An aspartate in a surface loop marks one edge of the binding site on elongation factor 1-beta from a Thermoplasmatota archaeon. Nearby lie strands bearing hydrophobic side chains and an acidic helix. The binder is a nanobody, and both chains are numbered sequentially. Every structure and effect on binding is a computed estimate, not a measurement.

Target sequence: MSEVMMVYKVMPDGTESDLDHIKREIKKTVEKHGTFKGSSEEKVAFGLKAIVAKLVVPDEGGIVDKIEEELKGIEEVQSVSAEDVTLID

Starting nanobody: QVQLVESGGGLVQPRGSLRLSCAASGFVSSILMMSWYRQAPGKEREMVSTILMKDDSTNYSDSVKGRFTISRDNAKNTVYLHMNSLKPEDTAVYYCNALSSSGSPWGQGTQVTVSS

Each mutant is compared with the parent sequence, the best design up to that point. All mutations are in the nanobody.

## Mutant 1

With threonine 50 to arginine and serine 101 to arginine, the mutant is predicted to perform far better than the starting sequence. In CDR2, Thr50 hydrogen-bonds to target Asp59, whereas Arg50 packs against it and forms a salt bridge. In CDR3, Arg101 extends a faint contact with target Ser81 and Ala82 to Glu83. Positive charge plausibly suits this acidic surface, although neither mutation is isolated here. Both are carried forward.

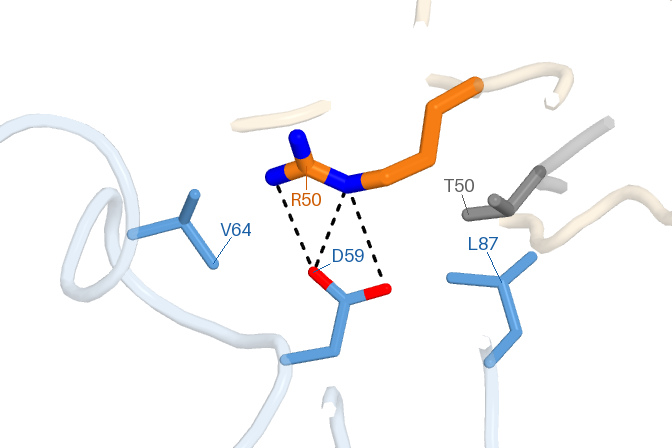
Threonine 50 to arginine near target Asp59, Val64 and Leu87, with the old side chain gray, the new one orange and target residues blue. These views use one predicted model apiece and draw its polar contacts as dashes; some don't hold up in repeat predictions, and the text doesn't count them.

## Mutant 2

Taken together, leucine 32 to isoleucine, leucine 52 to methionine, lysine 54 to arginine and arginine 101 to glutamine are predicted to weaken binding. Ile32 in CDR1 adds target Val85 to its contacts, but binder Met33 loses it. Met52 loses target Thr86, and Arg54 keeps the salt bridge to Asp84 while dropping a hydrogen bond to the Val85 backbone. Gln101 touches the target as lightly as before. These small losses may add up.

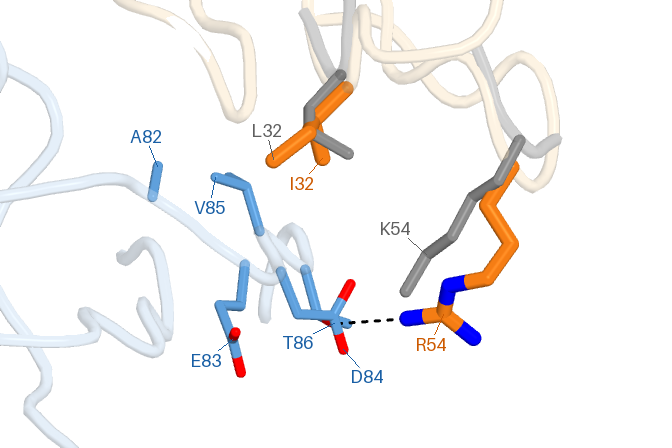
Leucine 32 to isoleucine and lysine 54 to arginine beside target Ala82 through Thr86.

## Mutant 3

The mutant with lysine 54 to leucine and glycine 103 to arginine behaves in the model as a severely compromised binder. No reliable complex emerges. Leucine cannot reproduce the polar bonds from Lys54 to target Asp84, Val85 and Thr86, and arginine adds bulk to CDR3 near target Glu68. Either could be responsible.

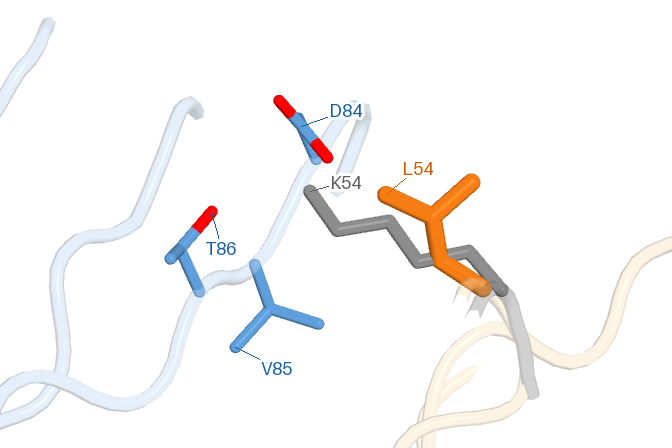
Lysine 54 to leucine, laid onto the parent pose, with target Asp84, Val85 and Thr86.

## Mutant 4

One would expect arginine 50 to tryptophan with serine 104 to arginine to bind far more weakly than the parent sequence. The model cannot place this mutant with confidence. Tryptophan has no charge to pair with target Asp59, and a long side chain replaces the serine that hydrogen-bonds to target Glu68.

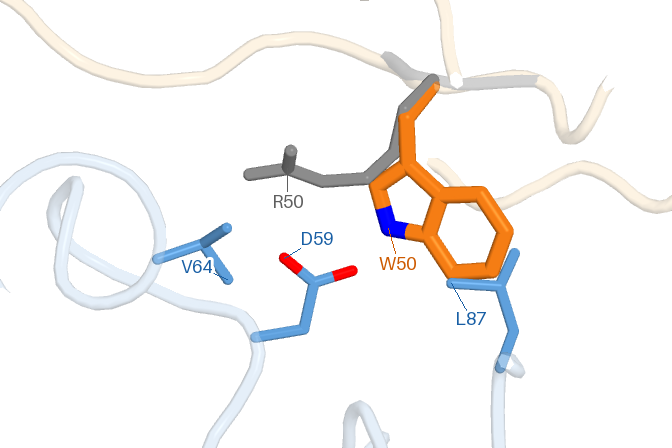
Arginine 50 to tryptophan, laid onto the parent pose, with target Asp59, Val64 and Leu87.

## Mutant 5

Arginine 50 to glycine is predicted to perform worse than the parent sequence. Both the packing and the salt bridge with target Asp59 disappear, and binder Leu32 takes over from Met33 against target Val85. This single mutation indicates that the arginine side chain contributes.

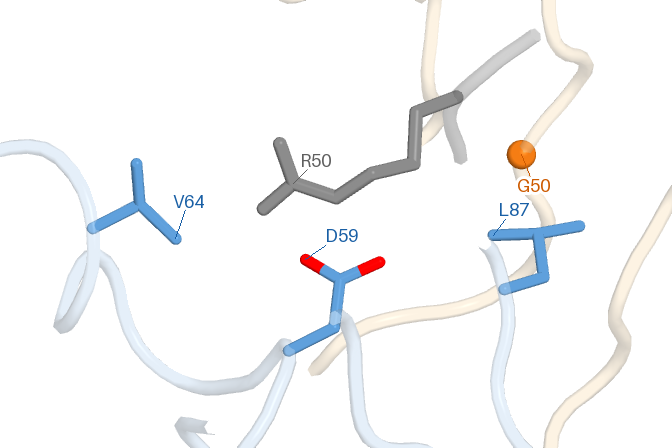
Arginine 50 to glycine near target Asp59, Val64 and Leu87.

## Mutant 6

The combination of leucine 32 to valine, methionine 33 to phenylalanine, asparagine 59 to histidine and glycine 103 to arginine is expected to bind much less tightly. In the parent sequence, Leu32 and Met33 cover target Ala82 through Val85, and Asn59 hydrogen-bonds to target Ser2. Without a dependable structure, the cause remains open.

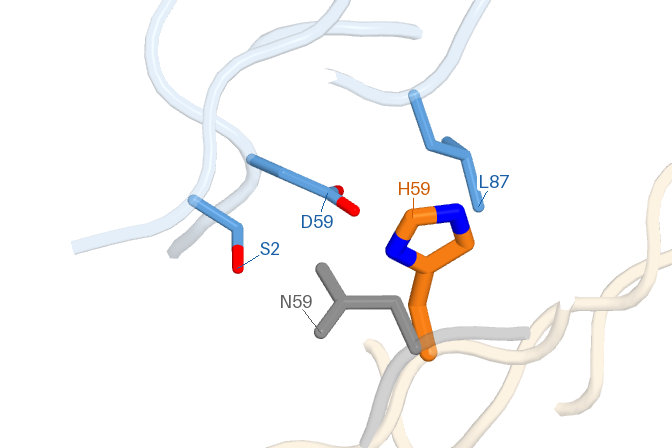
Asparagine 59 to histidine, laid onto the parent pose, with target Ser2, Asp59 and Leu87.

## Mutant 7

Glycine 103 to arginine alone yields a compromised binder in the model. Gly103 grazes target Glu68, but the arginine makes no lasting contact despite the complementary charge. The loop may need glycine's small size or flexibility, which could account for part of the losses in mutants 3 and 6.

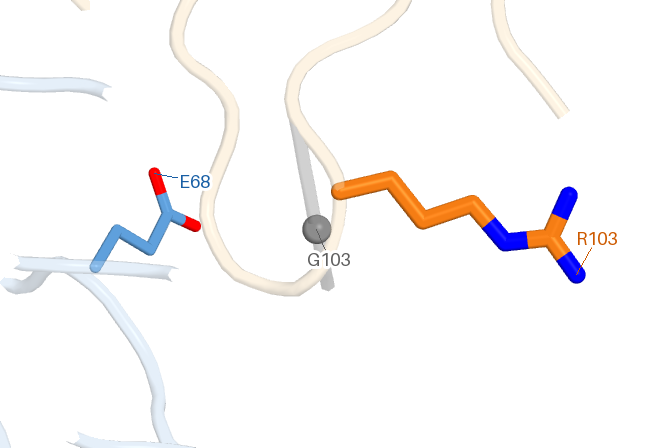
Glycine 103 to arginine near target Glu68.

## Mutant 8

One would expect serine 57 to asparagine to bind about as tightly as the parent sequence. A glancing CDR2 contact with target Leu87 becomes closer packing, but a polar amide presumably gains little against leucine. Ser57 is retained.

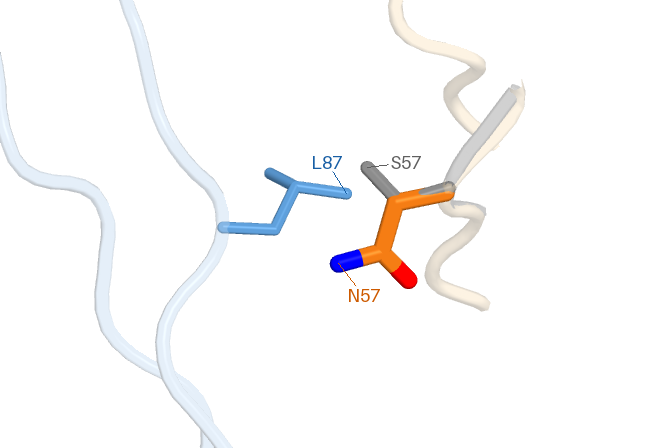
Serine 57 to asparagine beside target Leu87.

## Mutant 9

The mutant with arginine 50 to threonine, threonine 58 to proline, arginine 101 to threonine and glycine 103 to aspartate is predicted to perform far worse. Its placement is uncertain. It removes the salt bridge to target Asp59, adds negative charge near target Glu68 and constrains the CDR2 backbone, any of which could hurt.

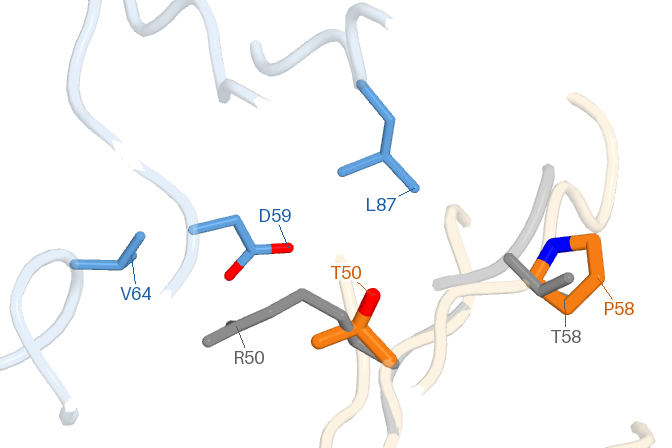
Arginine 50 to threonine and threonine 58 to proline, laid onto the parent pose, with target Asp59, Val64 and Leu87.

## Mutant 10

Together, serine 57 to proline and glycine 103 to arginine are predicted to loosen binding greatly. The two positions still only brush target Leu87 and Glu68, respectively, but the nanobody shifts and its Lys54 loses the bonds to target Asp84, Val85 and Thr86. The loss exceeds that from Arg103 alone, suggesting an added cost from proline.

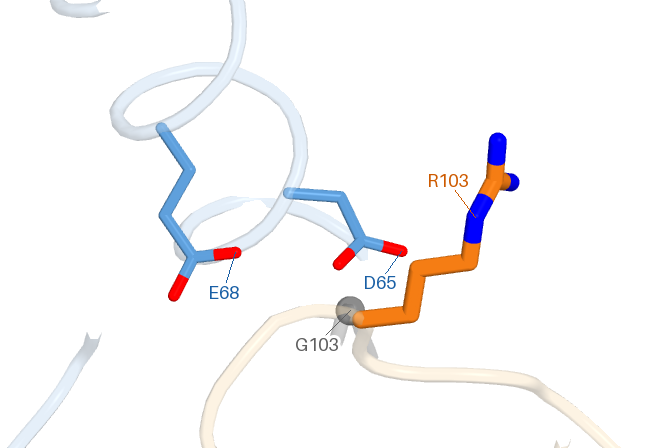
Glycine 103 to arginine, with the parent laid onto the new pose, near target Asp65 and Glu68.

## Mutant 11

With serine 30 to glutamate, arginine 50 to threonine, aspartate 55 to glycine and arginine 101 to serine, the mutant is modelled as a badly compromised binder. No trustworthy pose is found. Binder Ser30 and Asp55 have no stable contacts to lose, so removing both arginines, and with them the salt bridge to target Asp59, is the likelier cause.

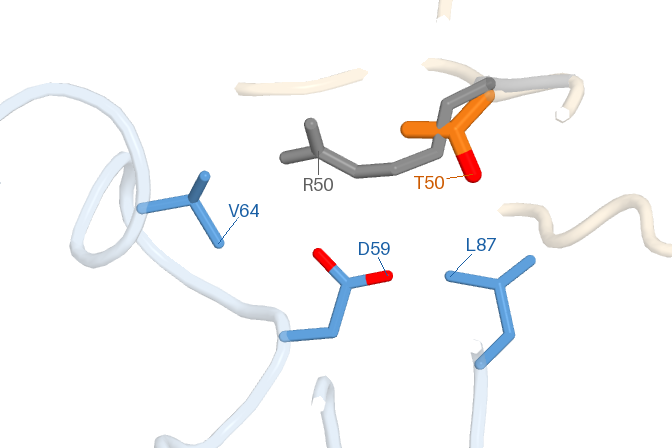
Arginine 50 to threonine, laid onto the parent pose, with target Asp59, Val64 and Leu87.

## Mutant 12

One would expect arginine 50 to serine to bind far more weakly than the parent sequence. Serine hydrogen-bonds to target Asp59, and new contacts form elsewhere with target Ser2, Glu60 and Glu83, while binder Met33 leaves Val85. A short, neutral donor apparently cannot replace arginine's charge and reach. The contacts do not explain why serine fares worse than glycine.

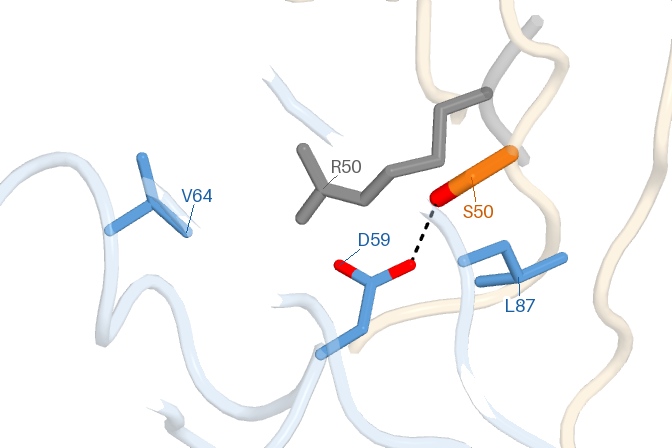
Arginine 50 to serine near target Asp59, Val64 and Leu87.

## Mutant 13

Serine 57 to leucine with serine 104 to isoleucine is predicted to perform worse. Leu57 stays marginal to target Leu87. Ile104 trades the hydrogen bond to target Glu68 for packing on Asp65 and Glu68, probably a poor exchange because it sets a nonpolar group against carboxylates.

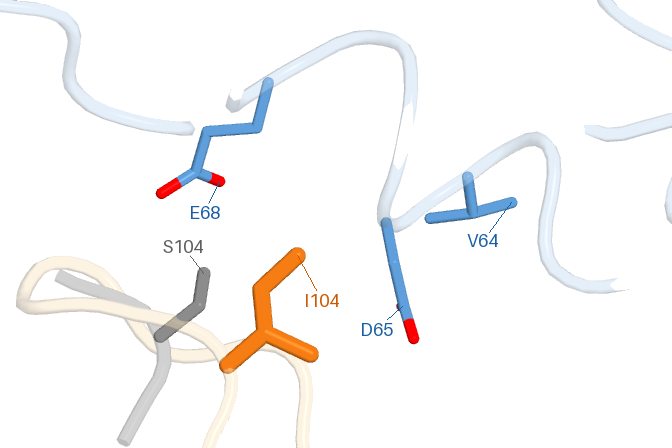
Serine 104 to isoleucine beside target Val64, Asp65 and Glu68.

## Mutant 14

Taken alone, serine 102 to leucine is predicted to bind more tightly than the parent sequence. Neither residue contacts the target consistently, so the contacts offer no explanation, although an effect on CDR3 conformation is possible. Leu102 joins the parent sequence.

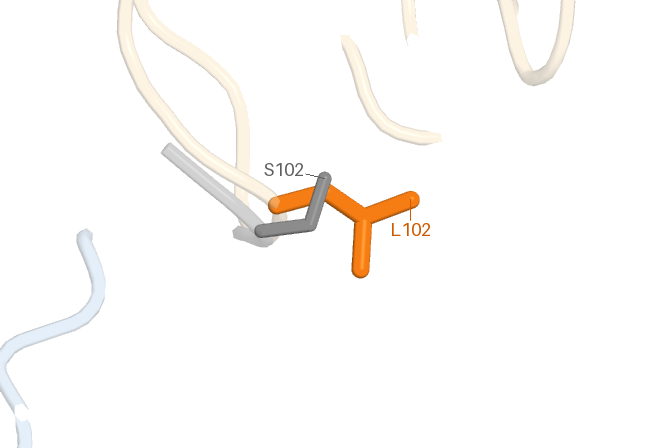
Serine 102 to leucine, with no target residue close enough to be drawn.

## Mutant 15

The mutant with leucine 52 to tyrosine and asparagine 59 to leucine behaves in the model as a much poorer binder. Tyr52 adds packing on target Val4 and a hydrogen bond to Asp59, but binder Leu59 loses asparagine's hydrogen bonds to target Ser2 and Asp59. Elsewhere, binder Lys54 loses its bonds to Val85 and Thr86, and framework Arg45 its salt bridge to target Asp65. The added packing seems not to repay these polar losses.

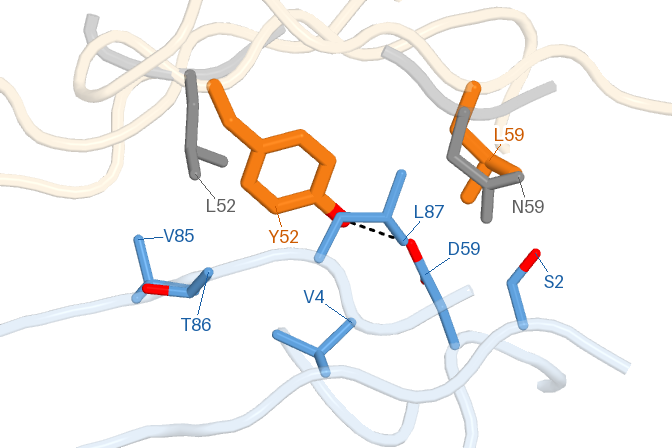
Leucine 52 to tyrosine and asparagine 59 to leucine among target Ser2, Val4, Asp59 and Val85 through Leu87.

## Mutant 16

One would expect threonine 58 to tryptophan to bind about as tightly as the parent sequence. Both side chains only skim target Leu87, suggesting room for bulk at this edge. The salt bridge from binder Arg45 to target Asp65 disappears without evident cost. The parent sequence is unchanged.

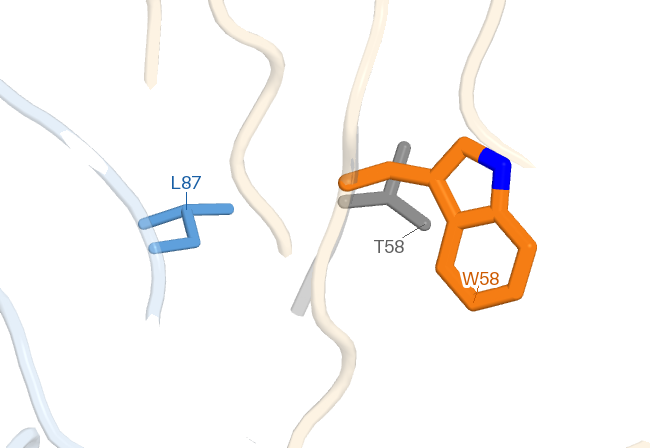
Threonine 58 to tryptophan near target Leu87.

## Mutant 17

Leucine 32 to asparagine with arginine 50 to threonine is predicted to perform far worse. The model settles on no convincing complex. A polar residue replaces the leucine lying along target Ala82 through Asp84, and threonine lacks the arginine that engages target Asp59 and Val64. Other substitutions at position 50 suggest that the second change could suffice.

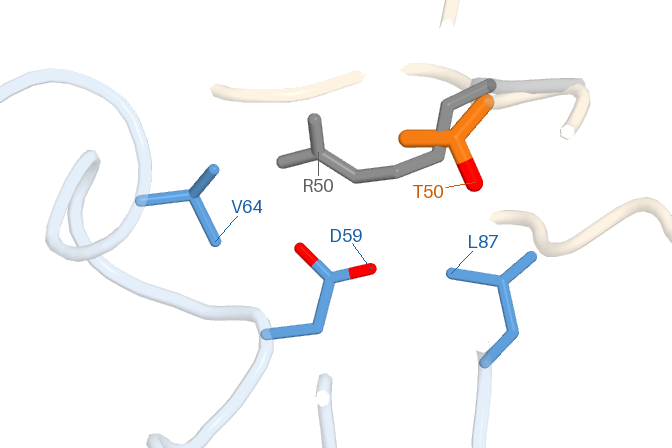
Arginine 50 to threonine, laid onto the parent pose, with target Asp59, Val64 and Leu87.

## Mutant 18

Together, leucine 32 to phenylalanine and serine 104 to arginine are predicted to reduce binding sharply. Phe32 additionally reaches target Val85. Arg104 gives up the hydrogen bond to target Glu68 and rests on Asp65 without a salt bridge. Binder Arg45, Arg50 and Asn59 lose contacts with target Asp65, Val64 and Ser2, respectively, so the extra bulk may disturb the wider fit.

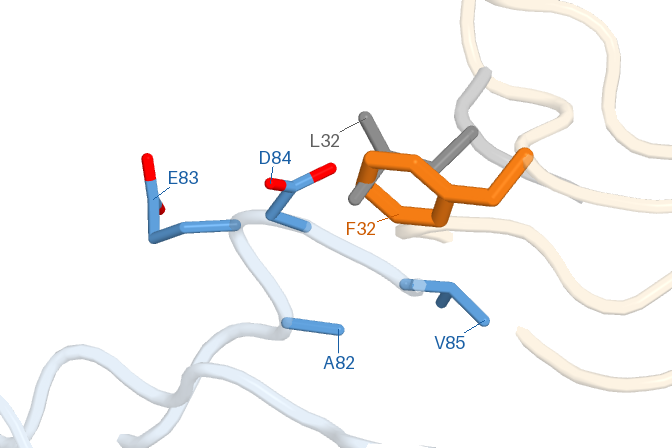
Leucine 32 to phenylalanine beside target Ala82 through Val85.

## Mutant 19

With valine 28 to threonine, lysine 54 to glycine, threonine 58 to tryptophan and leucine 99 to isoleucine, the mutant is modelled as an improved binder. In CDR3, Ile99 keeps target Met6 and Val85 and exchanges Ala82 for Val64. Framework Tyr37 gains a hydrogen bond to target Asp59 and packing on Gly61, while binder Leu32 moves from Glu83 to Val85.

Thr28 makes no stable contact and Trp58 remains peripheral. Gly54 forfeits all of lysine's bonds to target Asp84, Val85 and Thr86, so these appear dispensable here. Binder Arg45 loses its salt bridge, and Arg50 keeps its own but packs less against Asp59. A better hydrophobic fit may underlie the gain, but no mutation can be singled out. All four are carried forward.

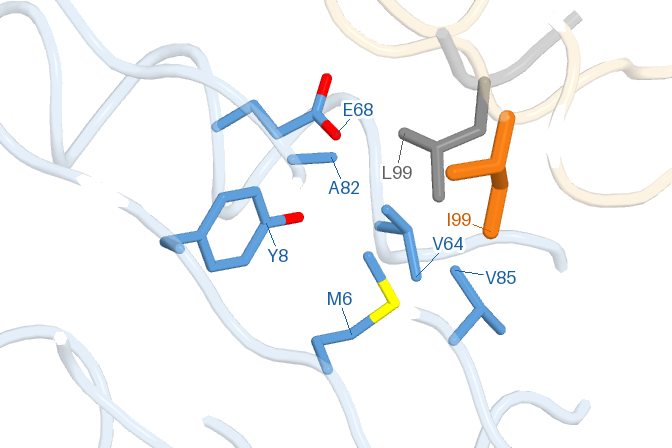
Leucine 99 to isoleucine among target Met6, Tyr8, Val64, Glu68, Ala82 and Val85.

## The resulting design

Mutant 19 is the best design overall, with a confidently modelled interface and far better predicted binding than the start. It carries Thr28, Arg50, Gly54, Trp58, Ile99, Arg101 and Leu102.

Final sequence: QVQLVESGGGLVQPRGSLRLSCAASGFTSSILMMSWYRQAPGKEREMVSRILMGDDSWNYSDSVKGRFTISRDNAKNTVYLHMNSLKPEDTAVYYCNAISRLGSPWGQGTQVTVSS

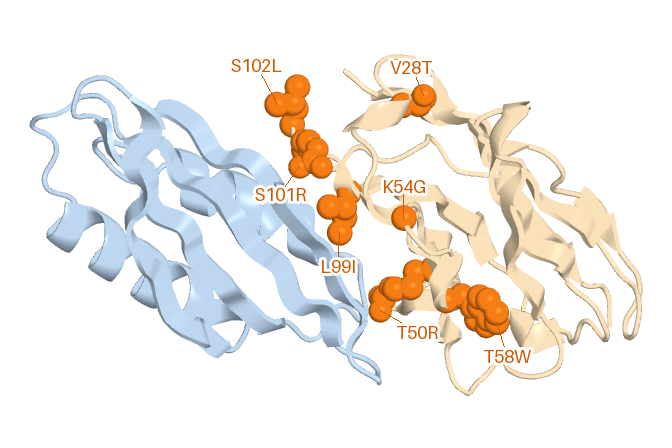
The final complex, with the target pale blue, the binder pale orange and side chains that differ from the start as orange spheres.

## What the target favors

The predictions favor arginine at binder position 50 most clearly. It forms a salt bridge with target Asp59, hydrogen-bonds to Ser2 and packs on Val4 and Leu87. Framework Tyr37, Arg45 and Met47 add hydrogen bonds along the same target loop, from Asp59 to Gly61. Binder Arg101 pairs with target Glu83 in the final model, although its contribution is never isolated.

Along the strands, the predictions favor medium-sized nonpolar side chains. Binder Leu32, Met33, Leu52 and Ile99 surround target Val85, with Ile99 also reaching Met6 and Val64. At the helix, they favor a small hydrogen-bonding residue, Ser104, opposite target Glu68, with framework Trp106 against Asp65. Glycine is preferred at 103 and, for unclear reasons, leucine at 102. Position 58 tolerates bulk, and Lys54 can be given up in at least one combination.

The predictions disfavor replacing Arg50, or adding arginine at 103 simply because the target is acidic. Large residues at 104, aromatic residues at 32 or 52 and prolines at 57 or 58 also warrant caution, although they appear only in mutants with several mutations.